# Nanobody variants against a ribonuclease P protein

The target is the ribonuclease P protein component from unclassified Elusimicrobiota.

Target sequence: MAPDAGAVRYTFSYDERLHRDRDFQHVFKKGRKLVHPALFIYVYRRPEGGEARRLGLVTSRKVGSAVKRNRLKRRLREIFRLNKHNLAPGIDIIFVLRSAAVSLDYRQLSEIVMGLFAKAGAVL

Starting nanobody, numbered sequentially along the chain: EVQLVESGGGLVQAGGFLRLSCELRGSSFFGIPMAWFRQAPGKEREFVAGMDPDGETEEFVKGRFTISRDNAKSTVYLQMSSLKPEDTAIYFCARPKDYDLDYDESAYAYWGRGTQVTVSS

Predicted structure:
Amino acid sequence: MAPDAGAVRYTFSYDERLHRDRDFQHVFKKGRKLVHPALFIYVYRRPEGGEARRLGLVTSRKVGSAVKRNRLKRRLREIFRLNKHNLAPGIDIIFVLRSAAVSLDYRQLSEIVMGLFAKAGAVL
Amino acid sequence: EVQLVESGGGLVQAGGFLRLSCELRGSSFFGIPMAWFRQAPGKEREFVAGMDPDGETEEFVKGRFTISRDNAKSTVYLQMSSLKPEDTAIYFCARPKDYDLDYDESAYAYWGRGTQVTVSS
Repeated sequence: MAPDAGAVRYTFSYDERLHRDRDFQHVFKKGRKLVHPALFIYVYRRPEGGEARRLGLVTSRKVGSAVKRNRLKRRLREIFRLNKHNLAPGIDIIFVLRSAAVSLDYRQLSEIVMGLFAKAGAVL
Repeated sequence: EVQLVESGGGLVQAGGFLRLSCELRGSSFFGIPMAWFRQAPGKEREFVAGMDPDGETEEFVKGRFTISRDNAKSTVYLQMSSLKPEDTAIYFCARPKDYDLDYDESAYAYWGRGTQVTVSS
């Protein structure tokens, strides 16, 4: 049974996640910030380049319950996973979730995210 | 190598004020989420205040406690005013396992040793 049906080819690997405080700090300090009522985005083009697009997520209890926050994070990871091939290589992205994001459905969230990517100049 | 160091606790009369400090040593503070918890004798540790990487705050003791930070000094502060005997506790600063501020102490990976605040009546 072939594992390459759409979902397998759109994995979200360790190398596609921001892990270290230093990586988050570079993006917050040097990245472009774009604001939407539901979420902020920071986009940082790594000067050393590389192929990976990396994702970091920031939430707080103000956004909602742990269940709601985890659901939003899973949706954002899925949107990133499914659309990462359309993004410029060598970029680091942080989403900061806002409480207004809780009331959005998946389609609305995806449209906002893709719009922010475009505004940030992150789309190929 | 990362270490959280609280200071500023002490004995104070009711109605008084204190300012607690929590310094992050061994790394730059910029963009790191931080929170204050407290633990009264015989009770569970409870969330007091937090600040996310973007500077947004959440404060449980409304109108009396305010969280702030100074990135140049790698320090987060808890300004406590109108102190009451019920505020007597050990105060801890903490940072979460990831970039997700929560009220539950289990979400936090790094803790300071704590600083005692005692409010006399």

All structures and effects on binding are predicted by a computer model, not measured.

(1) T57N makes the modelled interaction much weaker than that of the parent, the best design so far and here the starting nanobody. Binder T57, in CDR2, has a backbone hydrogen bond with target K62, whereas the variant cannot be placed reliably on the target. Asparagine could make the same backbone bond, so this contact does not explain the loss. The parent is kept.

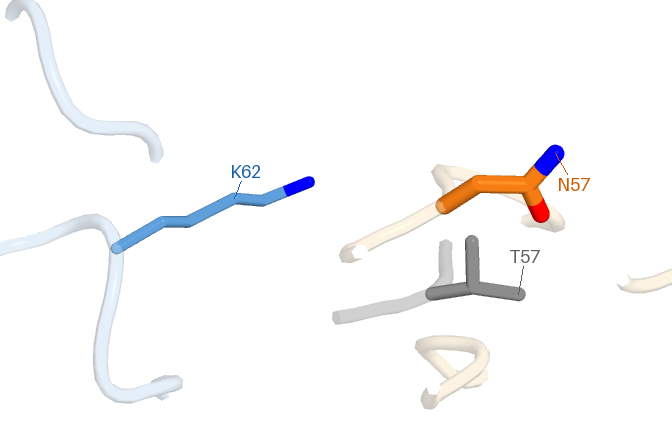
T57N beside target K62, with the old side chain in gray, the new one in orange and the target in blue. Dashes in these pictures mark polar contacts in a single prediction; the text counts only contacts that most of the models share.

(2) With F29M/D102W, the modelled interaction gets weaker. In the parent, F29 of CDR1 only grazes target Q25, while D102 of CDR3 forms a salt bridge with target R69. The variant's position is uncertain. Exchanging a carboxylate for a bulky neutral ring beside arginine is a plausible cost, although methionine may contribute too. Neither replacement is retained.

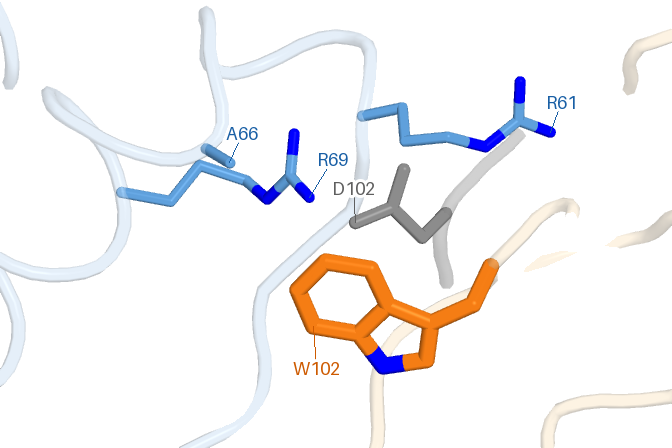
D102W with target R61, A66 and R69.

(3) E56N/Y99R greatly weakens the modelled interaction and is discarded. Binder E56 in CDR2 pairs with target R98. Binder Y99 in CDR3 lies against target F24 and V58, hydrogen-bonds to D21 and makes a main-chain bond with T59. No dependable complex emerges for the variant, which removes a complementary charge and puts a cation where a ring covered nonpolar surface. Either change could be responsible.

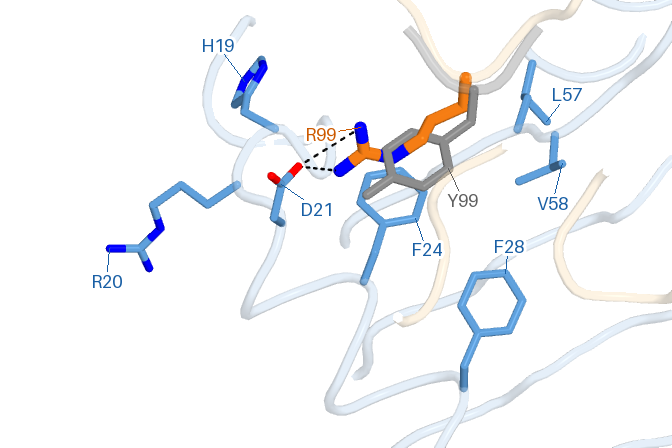
Y99R among target D21, F24, F28 and V58.

(4) The modelled interaction is much weaker for I32F/D102E. The parent's I32, in CDR1, rests on target D21, and its D102 pairs with target R69; the new contacts are unresolved. Glutamate preserves the charge, which suggests a problem of shape, from either its extra length or the larger ring at position 32. The parent stands.

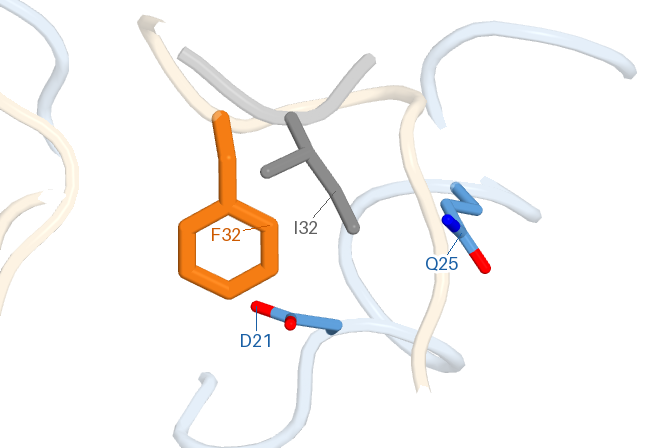
I32F laid onto the parent's pose, near target D21 and Q25.

(5) Y99H/D102Y gives a weaker modelled interaction and is not kept. The variant has no well-defined placement, so any explanation rests on the parent. Histidine is smaller and more polar than tyrosine and may cover target F24 and V58 less well, while tyrosine at binder position 102 cannot reproduce the salt bridge to target R69.

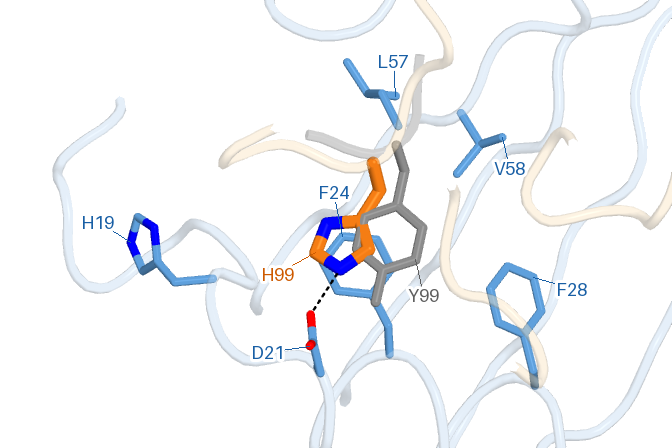
Y99H with target D21, F24, F28 and V58.

(6) After P53T/D100E, the modelled interaction becomes far weaker. In the parent, P53 of CDR2 sits against target F28 and V58, and D100 of CDR3 hydrogen-bonds to target T59 while pairing with R69 and K73. The variant's contacts cannot be assigned. Threonine brings a hydroxyl to a nonpolar patch, and glutamate may overreach a polar network suited to aspartate. Both are dropped.

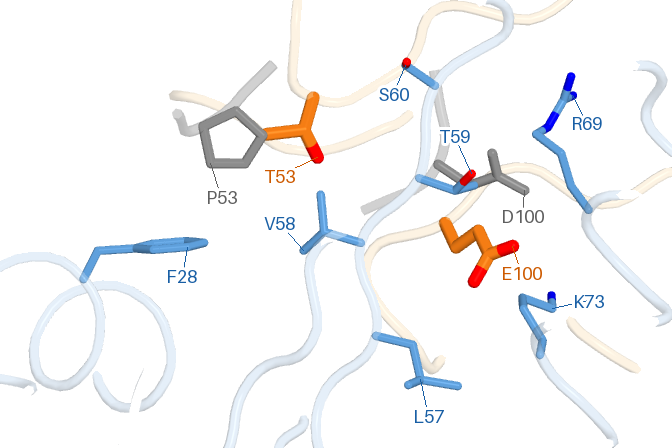
P53T/D100E with target F28, V58, T59, R69 and K73.

(7) F30T/I32Y weakens the modelled interaction sharply, leaving the parent in place. Binder F30 in CDR1 lies across target F28 and K29 and has a backbone hydrogen bond to Q25, while binder I32 touches target D21. No reliable arrangement is found for the variant. Threonine probably cannot cover as much surface as the ring, and tyrosine may be too large for position 32.

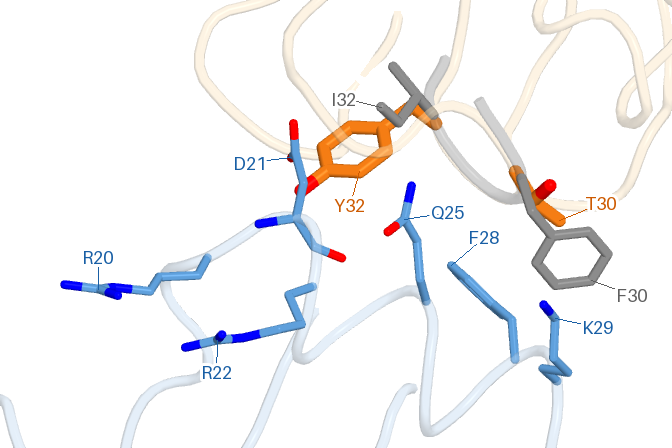
F30T/I32Y superimposed on the parent's pose, with target D21, Q25, F28 and K29.

(8) G31A/L101F makes the modelled interaction stronger, and this variant becomes the parent. In CDR1, G31 hardly reaches target F28, whereas A31 packs against it. In CDR3, F101 keeps the leucine's main-chain bonds to target T59 and R61 and its contact with S60. The added methyl beside an aromatic ring is an attractive explanation, but neither replacement is tested alone. Nearby contacts also shift: binder Y99 gains a hydrogen bond to target Q25 and loses its main-chain bond to T59, binder D100 gains a bond to that threonine's backbone, and binder I32 eases away from target D21. Binder S28 trades its backbone bond to target Q25 for packing.

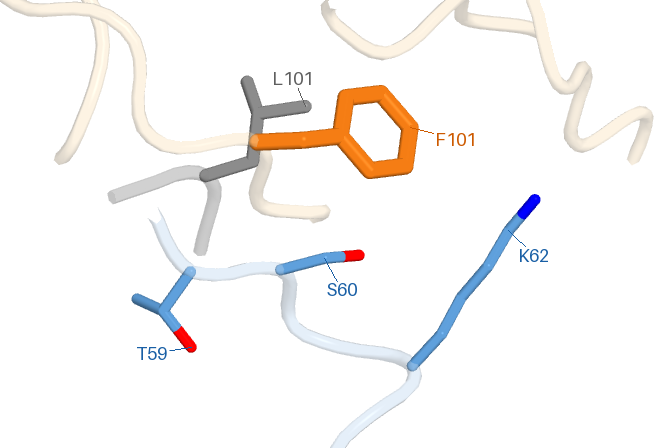
L101F beside target T59, S60 and K62.

(9) For F30E/E58S, the modelled interaction is much weaker. The parent's F30 covers target F28 and K29, and its E58, in CDR2, leans on target K62. The variant's binding geometry is uncertain. A carboxylate is likely a poor substitute for a ring against target F28, even with a lysine nearby, and serine offers target K62 less surface and no charge. Neither is carried forward.

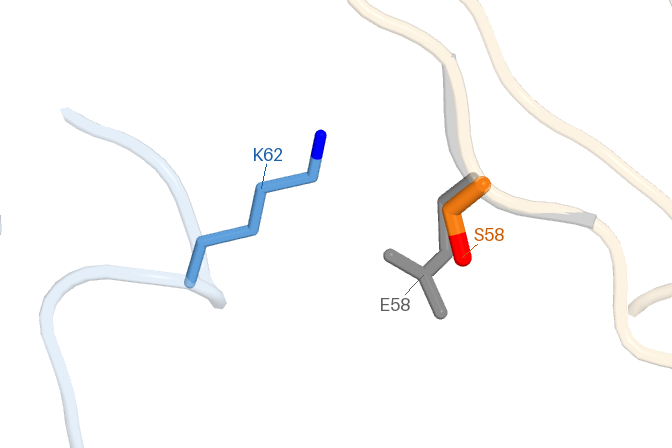
E58S laid onto the parent's pose, next to target K62.

(10) Y99F makes the modelled interaction much stronger and is adopted. The binder's tyrosine hydrogen-bonds to target D21 and Q25 and contacts F24, F28 and V58. Phenylalanine gives up the hydrogen bonds yet packs against all of these residues. Elsewhere, binder S28 returns from packing on target Q25 to a backbone bond with it, and binder P53 gains contact with target F28. Since only a hydroxyl is removed, the pocket appears to prefer a nonpolar ring, perhaps because the hydroxyl's bonds do not repay the cost of removing it from water.

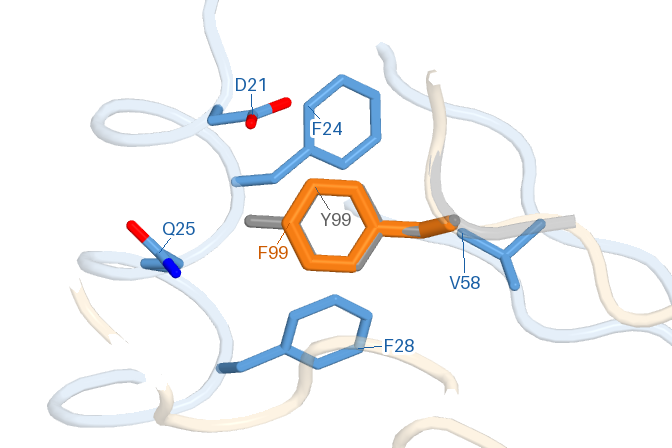
Y99F among target D21, F24, Q25, F28 and V58.

(11) S28N/I32R leaves the modelled interaction far weaker and is set aside. In the parent's CDR1, S28 has a backbone bond to target Q25, and I32 only brushes target D21 and Q25. The variant cannot be positioned with confidence. These sparse contacts explain little, though isoleucine may help shape the loop in a way that arginine cannot.

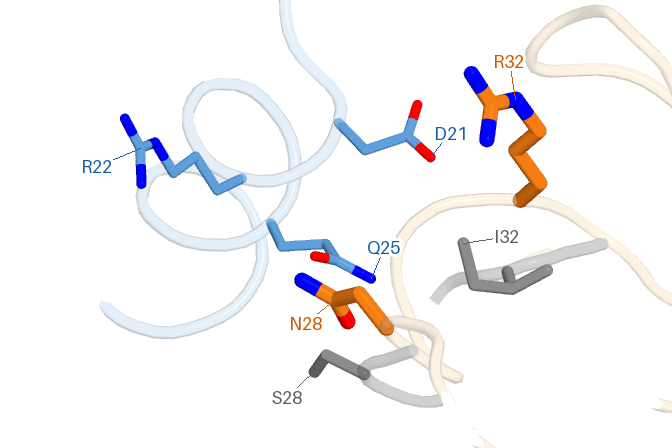
S28N/I32R superimposed on the parent's pose, with target D21, R22 and Q25.

(12) With I32P, the modelled interaction gets much weaker, so isoleucine stays. The parent's I32 makes only glancing contact with target D21 and Q25, yet replacing it alone leaves no dependable complex. Proline restricts the backbone and removes an amide hydrogen, which could distort CDR1. A structural role for isoleucine would also fit the paired variants carrying phenylalanine, tyrosine or arginine here.

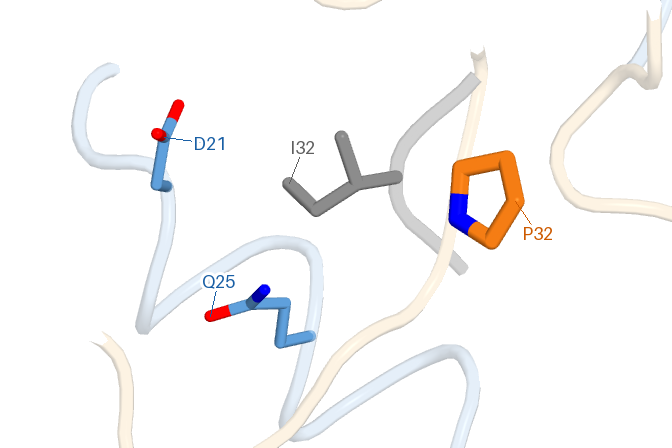
I32P laid onto the parent's pose, near target D21 and Q25.

(13) S28Y/F99H greatly weakens the modelled interaction and is not retained. The parent's S28 bonds to target Q25 through the backbone, and its F99 fills the pocket around target F24, F28 and V58; the variant's contacts are undetermined. A polar imidazole would run against that pocket's apparent preference, though the bulk of tyrosine at binder position 28 may also matter.

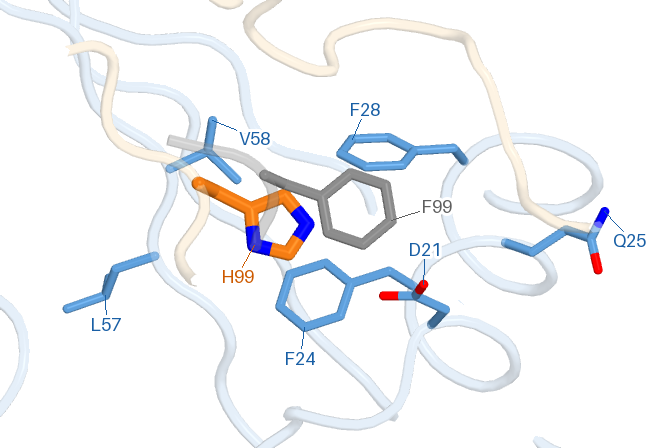
F99H with target D21, F24, Q25, F28 and V58.

(14) The modelled interaction gets stronger with S28D/P53V, which becomes the parent. Binder D28 keeps the backbone bond to target Q25, packs against that residue and adds a salt bridge to target K29. Binder V53 extends the proline's contact with target F28 to V58 and V96. Both charge pairing and broader nonpolar packing are plausible gains, and their shares cannot be separated.

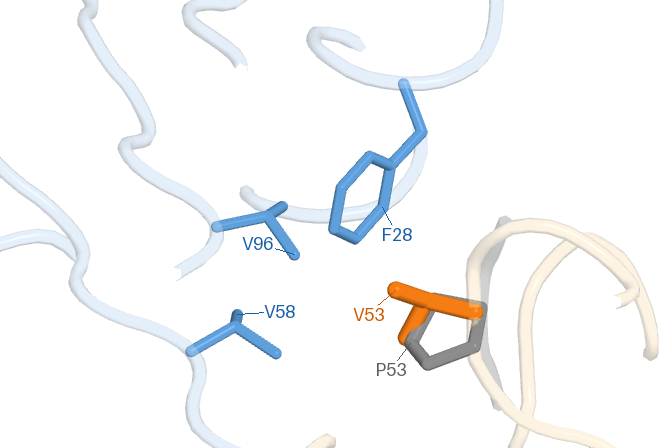
P53V beside target F28, V58 and V96.

(15) K97Y results in a much weaker modelled interaction, and lysine is kept. Binder K97, in CDR3, has no persistent contact with the target, and the variant has no reliable placement. The contacts therefore do not explain the result; an indirect effect on the loop's conformation is possible.

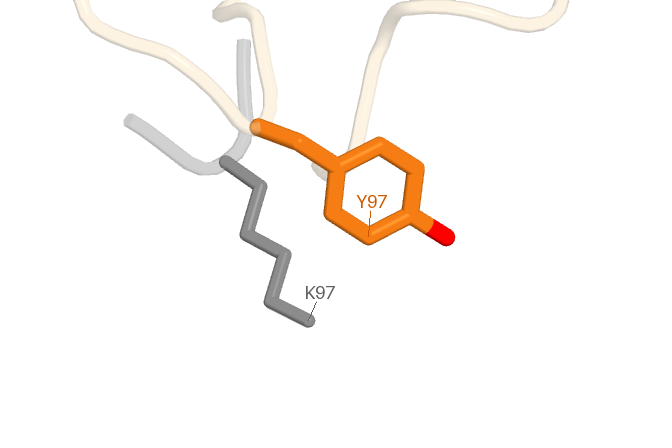
K97Y laid onto the parent's pose, with no target residue close enough to be drawn.

(16) D54L strengthens the modelled interaction and is carried forward. In CDR2, D54 forms a salt bridge with target K33, hydrogen-bonds to Y42 and touches F40. Leucine loses the polar bonds but lies against target F40, V96 and R98. This patch, largely on the target's strands, seems better served by hydrophobic burial than by a carboxylate that must shed water to make its bonds.

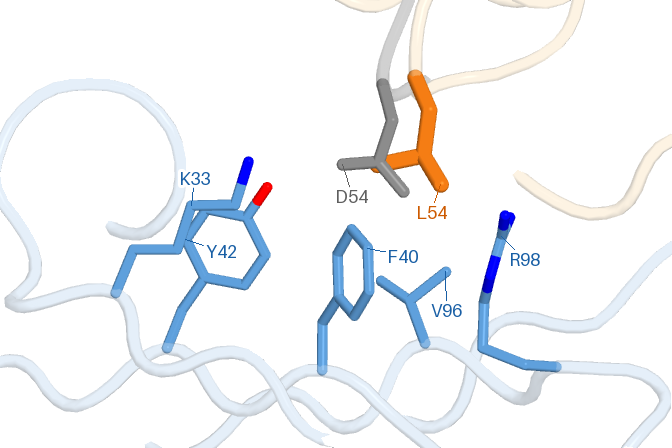
D54L with target K33, F40, Y42, V96 and R98.

(17) E56D leaves the modelled interaction essentially unchanged, and the parent is retained. Binder E56 forms salt bridges with target K62 and R98, whereas the shorter aspartate keeps the one to R98. The bridge to target K62 thus appears dispensable when an acid remains at this position.

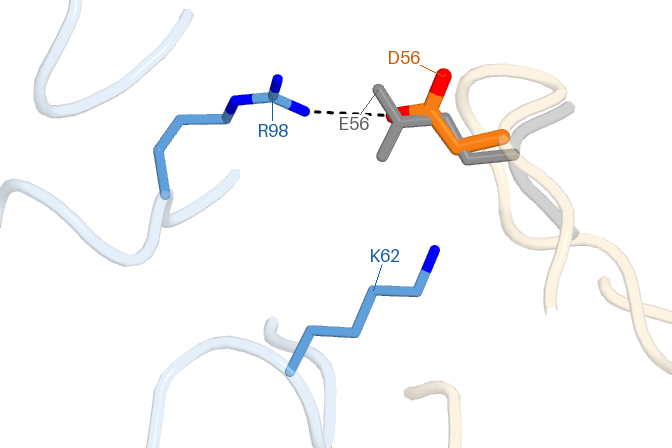
E56D with target K62 and R98.

The best design overall is variant 16, which carries S28D/G31A/P53V/D54L/Y99F/L101F. Its modelled interaction is much stronger than that of the starting nanobody, and its interface is predicted with confidence.

Final sequence: EVQLVESGGGLVQAGGFLRLSCELRGSDFFAIPMAWFRQAPGKEREFVAGMDVLGETEEFVKGRFTISRDNAKSTVYLQMSSLKPEDTAIYFCARPKDFDFDYDESAYAYWGRGTQVTVSS

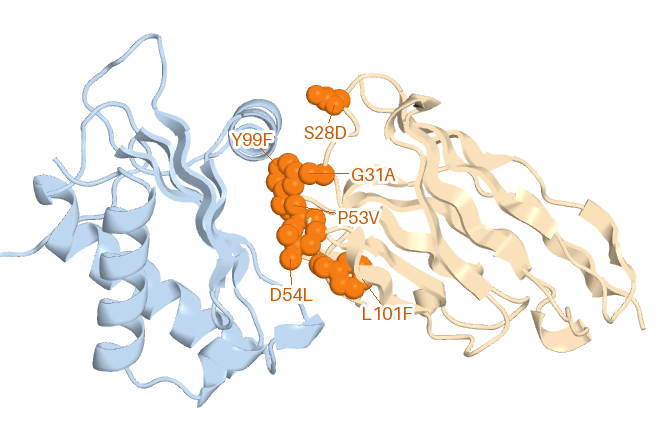
The whole final complex, with the target in pale blue, the binder in pale orange and the side chains that differ from the start as orange spheres.

The predictions favor a binder that covers target F24, F28, F40, V58 and V96 with nonpolar side chains. The clearest evidence is for phenylalanine at binder position 99 and leucine at 54, each preferred to a residue that makes polar bonds. Binder F30, A31 and V53 complete this surface, and F101 holds target T59 and R61 through its main chain, although these positions are tested only in paired replacements.

Around this core, the favored design matches charges. Binder D28 meets target K29, binder D52 and E56 meet target K62, and binder E56 also reaches target R98, for which either acid serves. In CDR3, D100 pairs with target K73, D102 with target R61 and R95 with target D21. The predictions disfavor the binder replacements T57N, I32P and K97Y, even though the original side chains contact the target little. With less certainty, because the changes come in pairs, they also argue against histidine or arginine at 99, polar residues at 30, larger residues at 32 and altering the aspartates at 100 and 102.